# Designing a minibinder against a Pseudomonas membrane protein

The target is an integral membrane protein from Pseudomonas, and the sequence used here may be just one domain of it.

Target sequence: MPLSVVAPAGAQTLLCSVEIQADAPWCPTAVMLTAGQRYFFRASGHWRDWNELHDVNGAAVPKLAPFKRLIRCKAADAEWFTLIGAIDKDRQSYFAIGDGSRWPAGWVAPASGQLRCFANDVRLLYCNNHGAITLQVWS

The binder is an 82-residue minibinder with three helices.

Starting binder: VHDLRDADDGAEELDEDQEDEAEIRAVMSELGFSSSAIEMLLDIILRAHNNARNRSSRSNSSSDDKESARLLLKLLAAARQQ

The two are predicted to dock like this:
């Protein structure tokens, strides 16, 4: 989905527009989340694990099905290479972002901290990843 | 305008590596892989991972090393889905 300059419904301010690198296990953003605050996301682009291209929503990878348990975010709505957000480096804070459309009324931050992002992959395999996607965060 | 690096990632990454390695061992063991297969996979994965992190004291960004880990994982997964 192309990124818009018009705020999502319910949002007022673009907080950042940032590239999230596929090979970064904890890609930082300039967004400092405040617990209880509502945020909106838009993301677009494609990234890959060398030869298999994924959009920001990710996808099942049948060839890796037995190893799906190793991907970092194990939420039911997260797949291989889904764009994932985290608060600081808290492994219990992961949430699926994708292209942002799963959060149409916004996402309420459960804690304060720095928003970091990553492609949902096995952490030790990130060196094999290529490309970046663009993420906008609004409030 | 400035690109600020995260200041303190080094020591925590080593601890994360150990935890992720243990998880890989556990999953592969539950799937029935032999200890030698597990150690071979981990050796390839960790070699590629550590080379990427060491700021390439040699310009070793060989696609073969990086591809080998992912390819081996795909091959082992296919073998288990028989």
């Amino acid at each position: 989905m192309p990124l818009s300059v018009v705020a999502p419904a319910g949002a007022q301010t673009l907080l950042c527009s940032v590239e999230i690198q596929a090979d970064a296990p904890w890609c930082p953003t300039a967004v400092m989340l405040t617990a209880g605050q509502r945020y909106f996301f838009r993301a677009s682009g494609h990234w890959r694990d060398w030869n298999e291209l994924h959009d920001v929503n990710g996808a099942a990878v049948p060839k890796l099905a037995p190893f799906k348990r190793l991907i970092r975010c194990k939420a039911a709505d997260a797949e291989w290479f889904t764009l994932i957000g985290a608060i600081d480096k808290d492994r219990q804070s992961y949430f699926a972002i994708g292209d942002g459309s799963r959060w149409p009324a916004g996402w309420v931050a459960p804690a304060s901290g720095q928003l970091r992002c990553f492609a949902n992959d096995v952490r030790l395999l990130y060196c094999n990843n290529h490309g970046a996607i663009t993420l906008q965060v609004w409030s | 305008v400035h690109d600020l690096r995260d200041a303190d990632d080094g020591a925590e990454e080593l601890d994360e590596d150990q935890e992720d390695e243990a998880e890989i061992r556990a999953v592969m063991s539950e799937l029935g892989f032999s200890s030698s297969a597990i150690e071979m996979l981990l050796d390839i994965i960790l070699r590629a991972h550590n080379n990427a992190r060491n700021r390439s004291s040699r310009s070793n960004s060989s696609s073969d090393d990086k591809e080998s880990a992912r390819l081996l994982l795909k091959l082992l997964a296919a073998a288990r889905q028989q």

The site on the target includes a helical stretch bearing Pro66, Phe67, Arg69 and Leu70, a loop running from Val122 to Asn129, and Asp49, Trp50 and Glu52. None of these binders has been made or tested, so every structure and outcome is a prediction. Each round makes one or two replacements in the running best and is compared with it.

## Around the target's aromatic residues and Leu70

What happens with Asp6Glu and Glu67Gln?

The pair is predicted to be tolerated, and the starting design remains the running best. In the binder's first loop, position 6 loses its packing on the target's Pro28, while position 67 in helix 3 lets go of the target's Trp50. Neither contact seems essential at this stage.

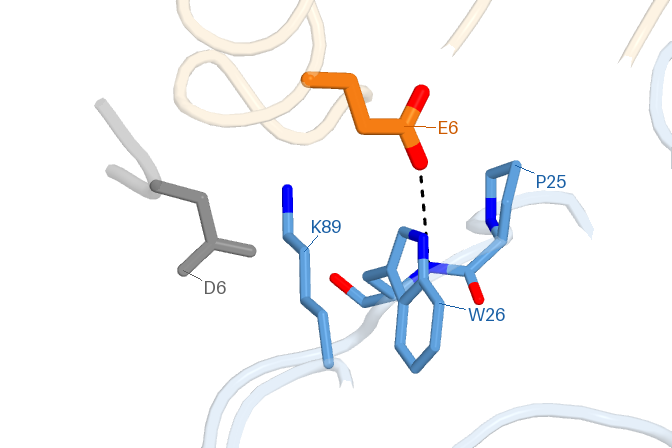
Asp6Glu near the target's Pro25, Trp26 and Lys89, with the old binder laid onto the new pose, the old side chain gray, the new one orange and target residues blue. Each close-up shows one of several predicted models, with close polar atoms joined by dashes; a bond that most other predictions lack is treated as absent in the text.

How do Leu73Met and Lys74Tyr fare in helix 3?

This design ranks higher and becomes the running best. Met73 keeps the contact with the target's Phe67 and trades Leu64 for Leu125. Tyr74 gives up salt bridges to the target's Asp49 and Glu52 and packs on Lys63 and Leu64. Nonpolar packing may be worth more here than those charge pairs, though the two replacements share the credit.

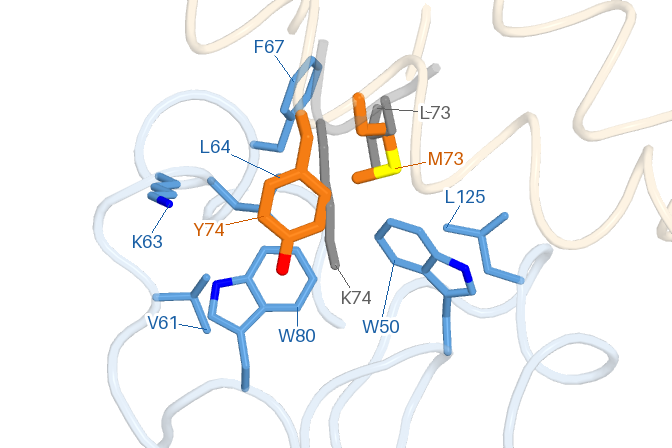
Leu73Met and Lys74Tyr among the target's Trp50, Lys63, Leu64, Phe67 and Leu125.

What comes of Ile24Leu with Lys66Arg?

The result is less likely to bind, by the model, and is set aside. Leu24 in helix 1 touches the target's Phe67 as well as Leu70, and Arg66 in helix 3 adds hydrogen bonds to Cys127 and Asn128. Elsewhere, salt bridges to the target's Arg91 and Lys74 disappear, which may outweigh those gains.

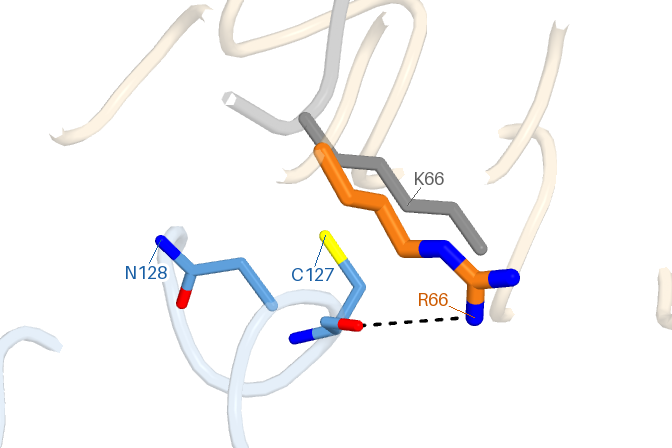
Lys66Arg beside the target's Cys127 and Asn128.

## Helices 1 and 2 and their neighbors

Do Glu19Tyr and Ile45Met make a difference?

They rank about level with the running best, which stays. Tyr19 in helix 1 packs on the target's Arg91 where glutamate formed a salt bridge, and Met45 in helix 2 covers Leu124 and Leu125 as isoleucine did. An aromatic ring can lie against arginine, perhaps making up for the lost charge pair.

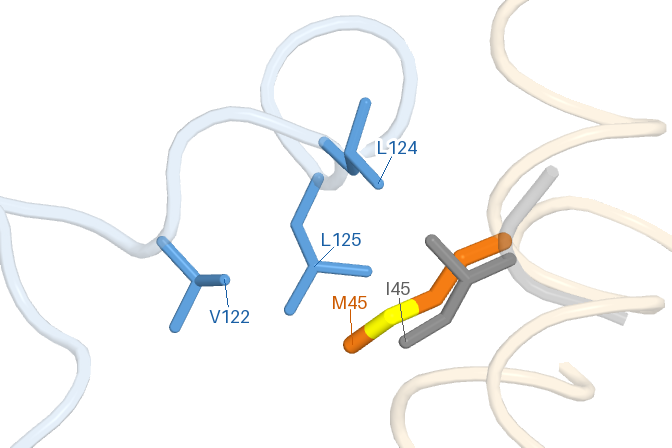
Ile45Met with the target's Val122, Leu124 and Leu125.

What about two tryptophans, Glu19Trp and Glu67Trp?

Together they are predicted to be damaging and are dropped. Trp19 also swaps the salt bridge with the target's Arg91 for packing, while Trp67 loses Trp50 and finds no stable partner. The binder's Arg80 leaves the target's Pro66 too, so the added bulk seems to buy little.

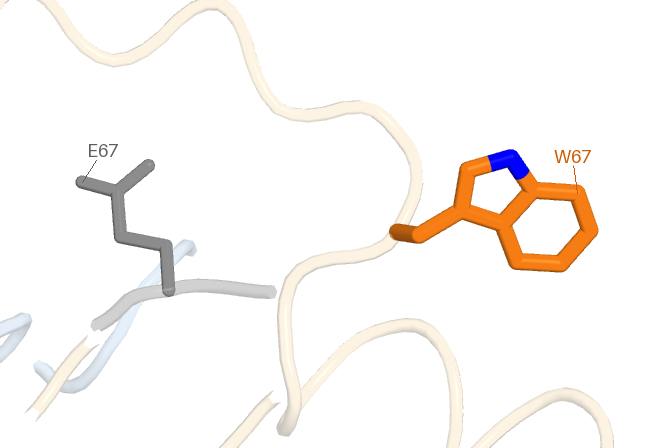
Glu67Trp, with the old binder laid onto the new pose and no target residue near enough to draw.

How does helix 1 take Asp20Tyr and Val27Ile?

Both together are predicted to be tolerated, without displacing the running best. Tyr20 forfeits salt bridges to the target's Arg91 and Arg123 but extends its packing to Leu70, and Ile27 reaches Phe67. The binder's Glu13 picks up salt bridges to the target's Lys89 and Arg123, so gains and losses may cancel.

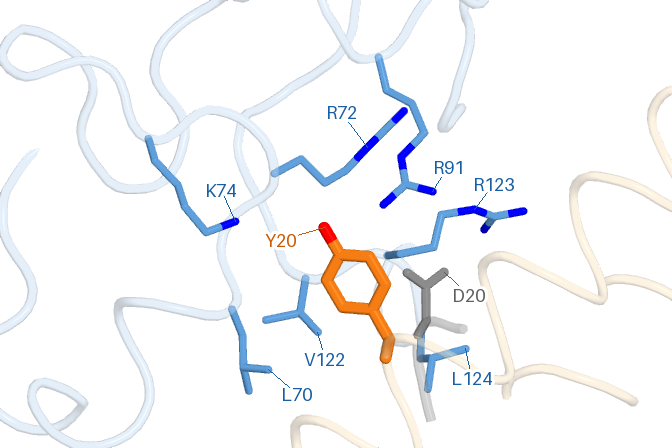
Asp20Tyr among the target's Leu70, Arg91, Arg123 and Leu124.

Does Asn50Tyr matter?

The rank is essentially unchanged, and the running best stays. This helix 2 position makes no lasting contact with the target as either residue, which probably explains the indifference.

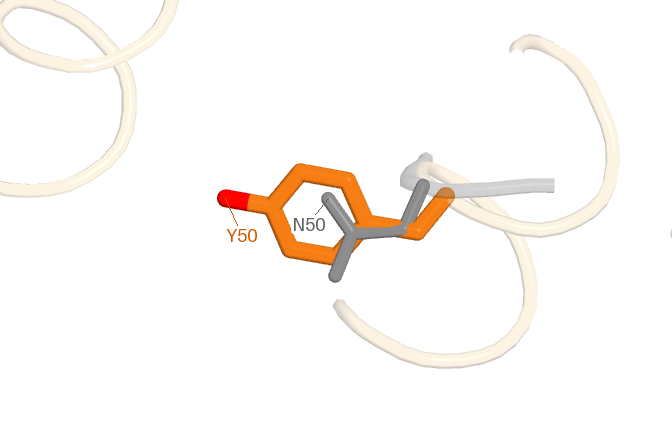
Asn50Tyr, with no target residue close enough to be drawn.

What does Ile24Pro do?

It ranks far lower and is discarded. Ile24 packed on the target's Leu70, but with proline the model cannot place the binder with confidence. Proline lacks the backbone hydrogen that a helix relies on, so a disrupted helix 1 is a plausible cause.

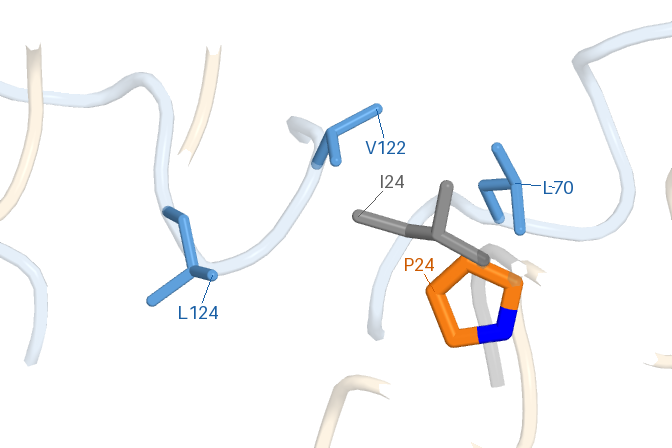
Ile24Pro near the target's Leu70, Val122 and Leu124.

## Helix 3 and the rim of the site

How do Arg70Lys and Gln81Leu perform?

They are predicted to be advantageous and enter the running best. The binder's Arg70 contacted the target's Asp49, Trp50, Asp121, Leu125 and Asn129; Lys70 settles for a salt bridge to Asp49 and packing on Trp50. Gln81 only grazed the target's Pro62, whereas Leu81 rests on Pro66, a natural nonpolar partner. The binder's Leu41 also reaches the target's Phe67, and its Tyr74 hydrogen-bonds to Glu52. Which replacement matters more is unresolved.

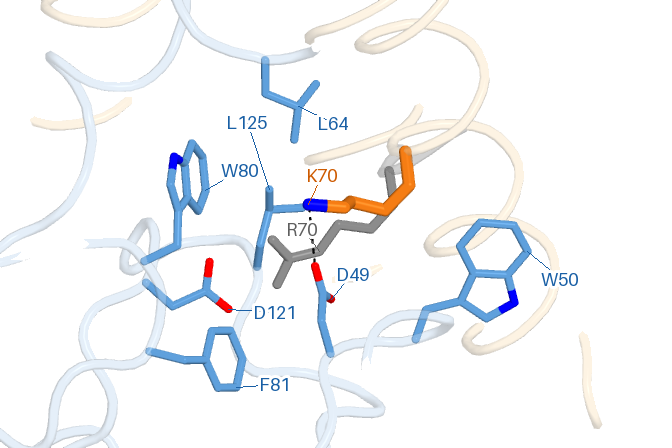
Arg70Lys among the target's Asp49, Trp50, Asp121 and Leu125.

What follows from Glu16Asp and Glu30Leu in helix 1?

The design is far less likely to bind, by the model, and is not kept. The glutamates formed salt bridges with the target's Arg123 and Arg69, respectively, and their replacements hardly reach the target. Aspartate is probably too short, and leucine has no charge to offer.

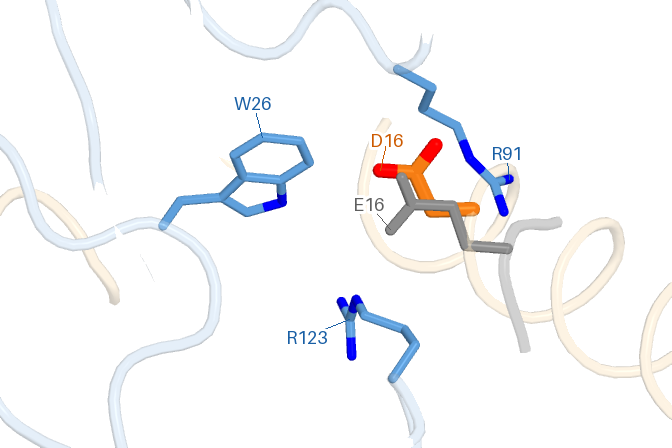
Glu16Asp near the target's Trp26, Arg91 and Arg123.

And Glu21Asp with Ala48Met?

This pair ranks far lower and is dropped. Position 21 in helix 1 only brushes the target's Leu124 either way, while Met48 in helix 2 now packs on Cys127 and Asn128. The binder's Leu41 loses the target's Phe67, and its Tyr74 loses Glu52. Methionine may crowd the loop, but the contacts do not clearly explain so large a fall.

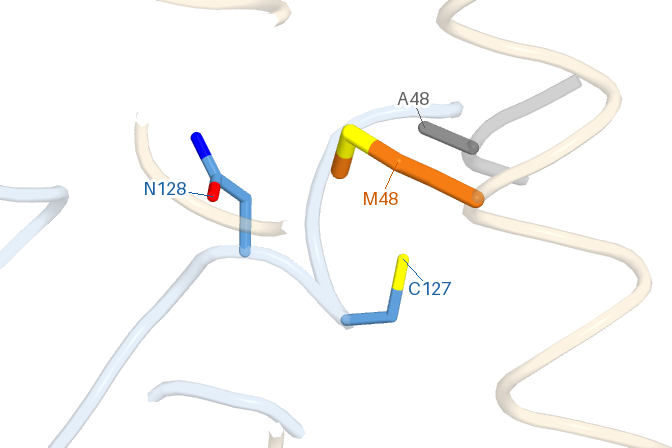
Ala48Met against the target's Cys127 and Asn128.

## The patch around the target's Phe67 and Leu125

What is the effect of Met73Gln alone?

It is predicted to be severely damaging, so methionine stays. Met73 packed on the target's Phe67 and Leu125; glutamine touches Trp50 instead, the binder shifts, and its Met28 and Leu41 lose Phe67. A polar amide appears ill suited to this greasy patch.

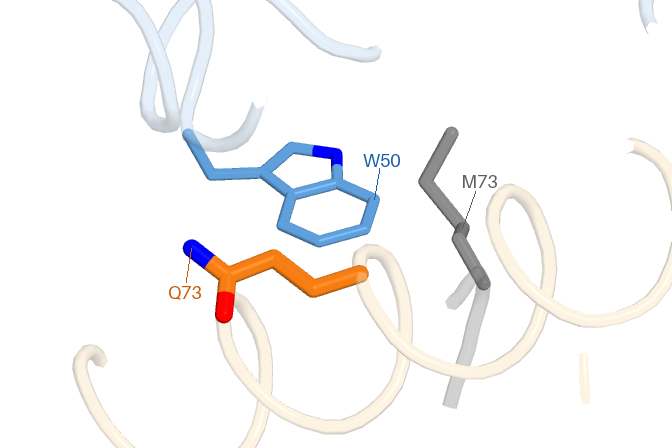
Met73Gln near the target's Trp50, with the old binder laid onto the new pose.

How do Asp20Leu and Met28Phe compare?

They rank lower, leaving the running best in place. In helix 1, Leu20 loses the salt bridge to the target's Arg123 but packs from Val122 to Leu124, and Phe28 meets Phe67 as methionine did. The binder's Leu41 and Ile45 lose the target's Phe67 and Leu124, respectively, suggesting that the extra bulk unsettles neighboring packing.

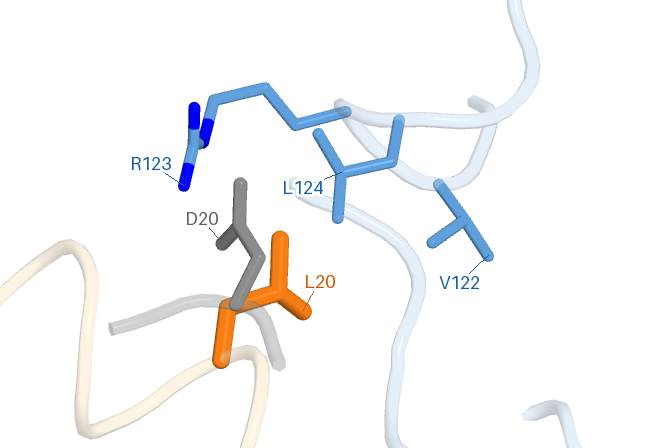
Asp20Leu beside the target's Val122, Arg123 and Leu124.

What happens when Leu31Ile and Ile45Leu exchange isomers?

The design ranks far lower and is set aside. Position 31 in helix 1 still touches the target's Pro66, and position 45 still touches Leu124 and Leu125. The binder's Asp17 and Leu71 lose the target's Leu124 and Trp50, respectively. These small changes hardly explain the result, though side-chain branching may matter.

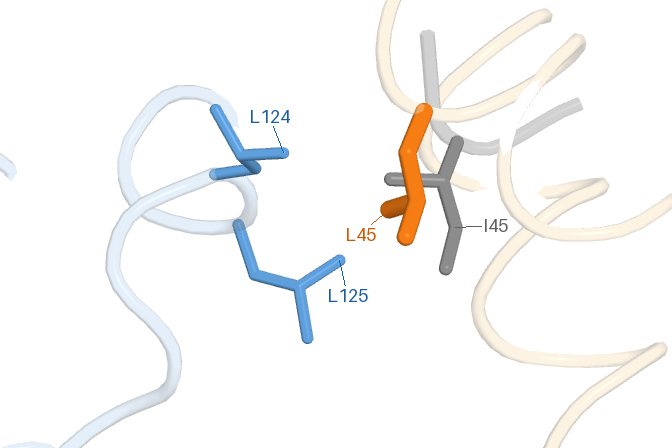
Ile45Leu against the target's Leu124 and Leu125.

Where do Met28Leu and Glu67Arg lead?

They make the design much less likely to bind, by the model, and are not retained. Leu28 still meets the target's Phe67, and Arg67 still meets Trp50. The binder's Leu41 and Ile45 lose the same contacts as in the round with Phe28, hinting that flexible methionine fits best, although the charge reversal at 67 could also be responsible.

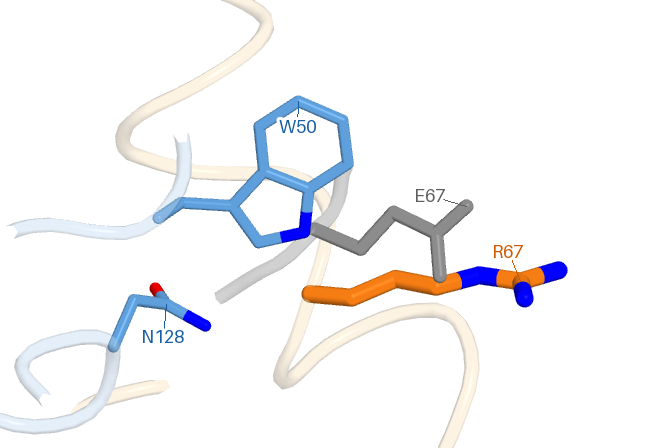
Glu67Arg by the target's Trp50 and Asn128, with the old binder laid onto the new pose.

What do Ser61Arg and Glu67Thr bring to helix 3?

Their predicted effect is damaging, and neither is carried forward. Position 61 has no persistent target contact before or after. Thr67 adds a hydrogen bond to the target's Trp50, but the binder's Met73 slips off Leu125, which may be the greater cost.

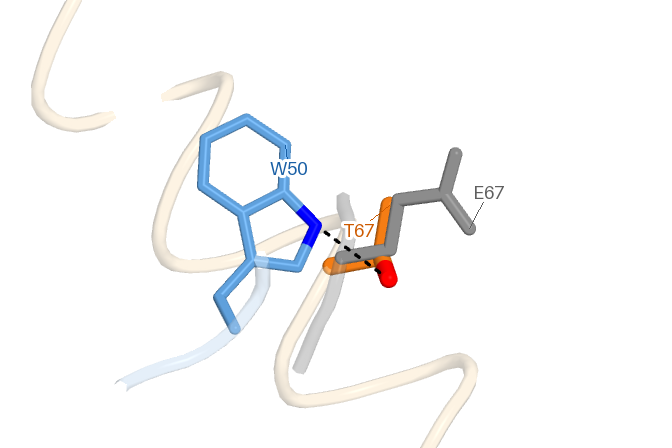
Glu67Thr beside the target's Trp50.

How does Met73Tyr fare?

It ranks far lower, and methionine stays again. Tyrosine still packs on the target's Phe67 and Leu125, but the binder's Met28 and Leu41 lose Phe67, and its Lys70 loses Asp49. Taken with glutamine, this suggests that the position needs a side chain both nonpolar and slender.

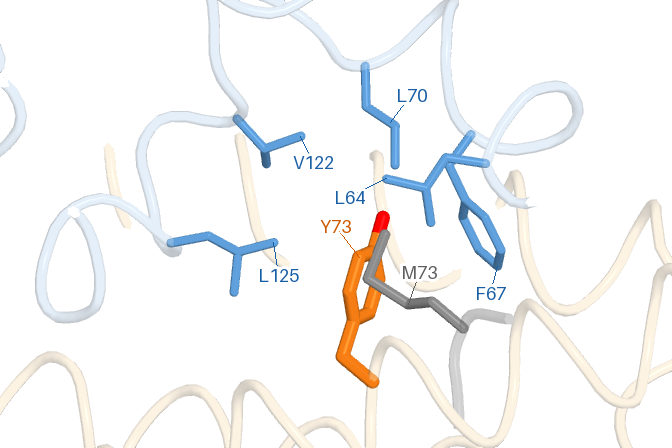
Met73Tyr among the target's Leu64, Phe67, Leu70 and Leu125.

## The target's loop from Arg123 to Asn129

What results from Leu46Ile and Lys66Thr?

The pair ranks lower and is dropped. Position 46 in helix 2 loses its faint touch on the target's Leu124. Thr66 packs on Leu125, Cys127 and Asn128 but lacks lysine's hydrogen bond to the Cys127 backbone, probably for want of reach. Either replacement could be the cause.

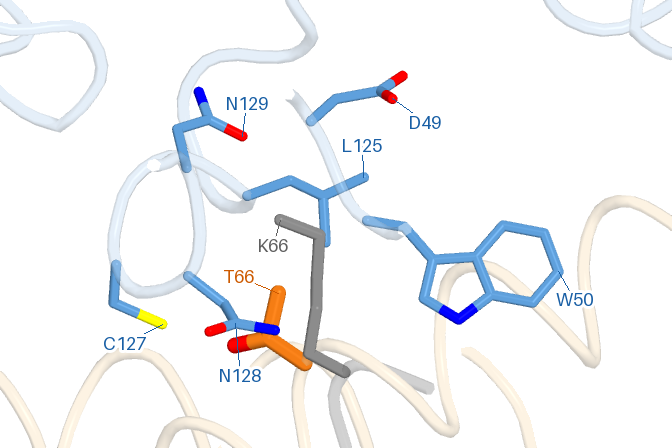
Lys66Thr near the target's Leu125, Cys127, Asn128 and Asn129.

What does Asp20Ala do by itself?

It makes the design more likely to bind, by the model, and joins the running best. Alanine gives up the salt bridge to the target's Arg123 but still packs on Arg123 and Leu124, and the binder's Tyr74 gains Trp50. Alanine favors helices and avoids placing a charge against leucine. The larger tyrosine and leucine brought no gain here, though each came with a second replacement.

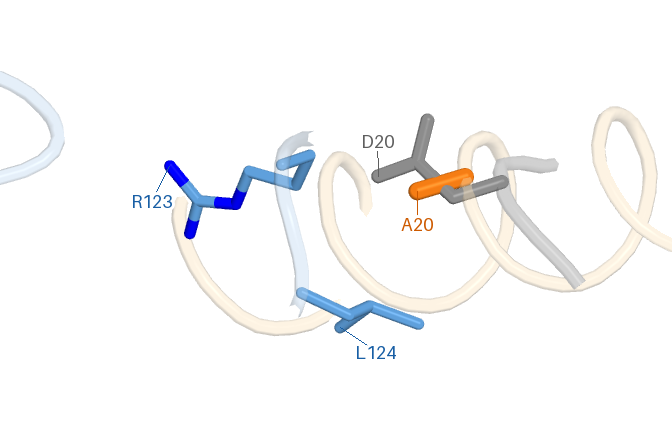
Asp20Ala beside the target's Arg123 and Leu124.

## What the target wants from a binder

The best design carries Asp20Ala, Arg70Lys, Leu73Met, Lys74Tyr and Gln81Leu. It ranks far higher than the start, and its interface is predicted with confidence.

Best binder: VHDLRDADDGAEELDEDQEAEAEIRAVMSELGFSSSAIEMLLDIILRAHNNARNRSSRSNSSSDDKESAKLLMYLLAAARLQ

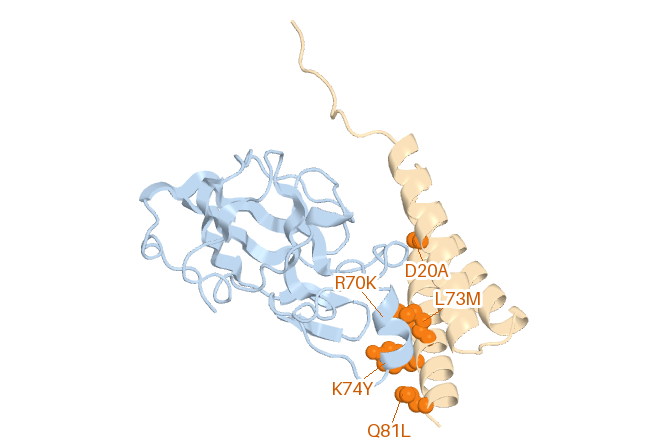
The whole final complex, with the target pale blue, the binder pale orange and side chains that differ from the start as orange spheres.

The predictions favor a nonpolar center. The binder's Met73 spans the target's Phe67 and Leu125, with binder residues Met28 and Leu41 also on Phe67, Ile24 on Leu70, Ile45 on Leu124 and Leu125, and Leu31 and Leu81 on Pro66. Small Ala20 suits the spot against the target's Arg123 and Leu124.

Around that center, they favor long acidic side chains on helix 1, with Glu16 and Glu30 reaching the target's Arg123 and Arg69. On helix 3, they favor Lys66 and Lys70 near the target's Asp49, with Lys66 also bonding to the loop backbone, and Tyr74 across the target's Trp50, Lys63 and Leu64.

They argue against proline at binder position 24 and against glutamine or tyrosine at 73. Paired replacements also suggest caution about altering Met28, shortening Glu16, removing the charge of Glu30, enlarging Ala48 or exchanging isomers at 31 and 45.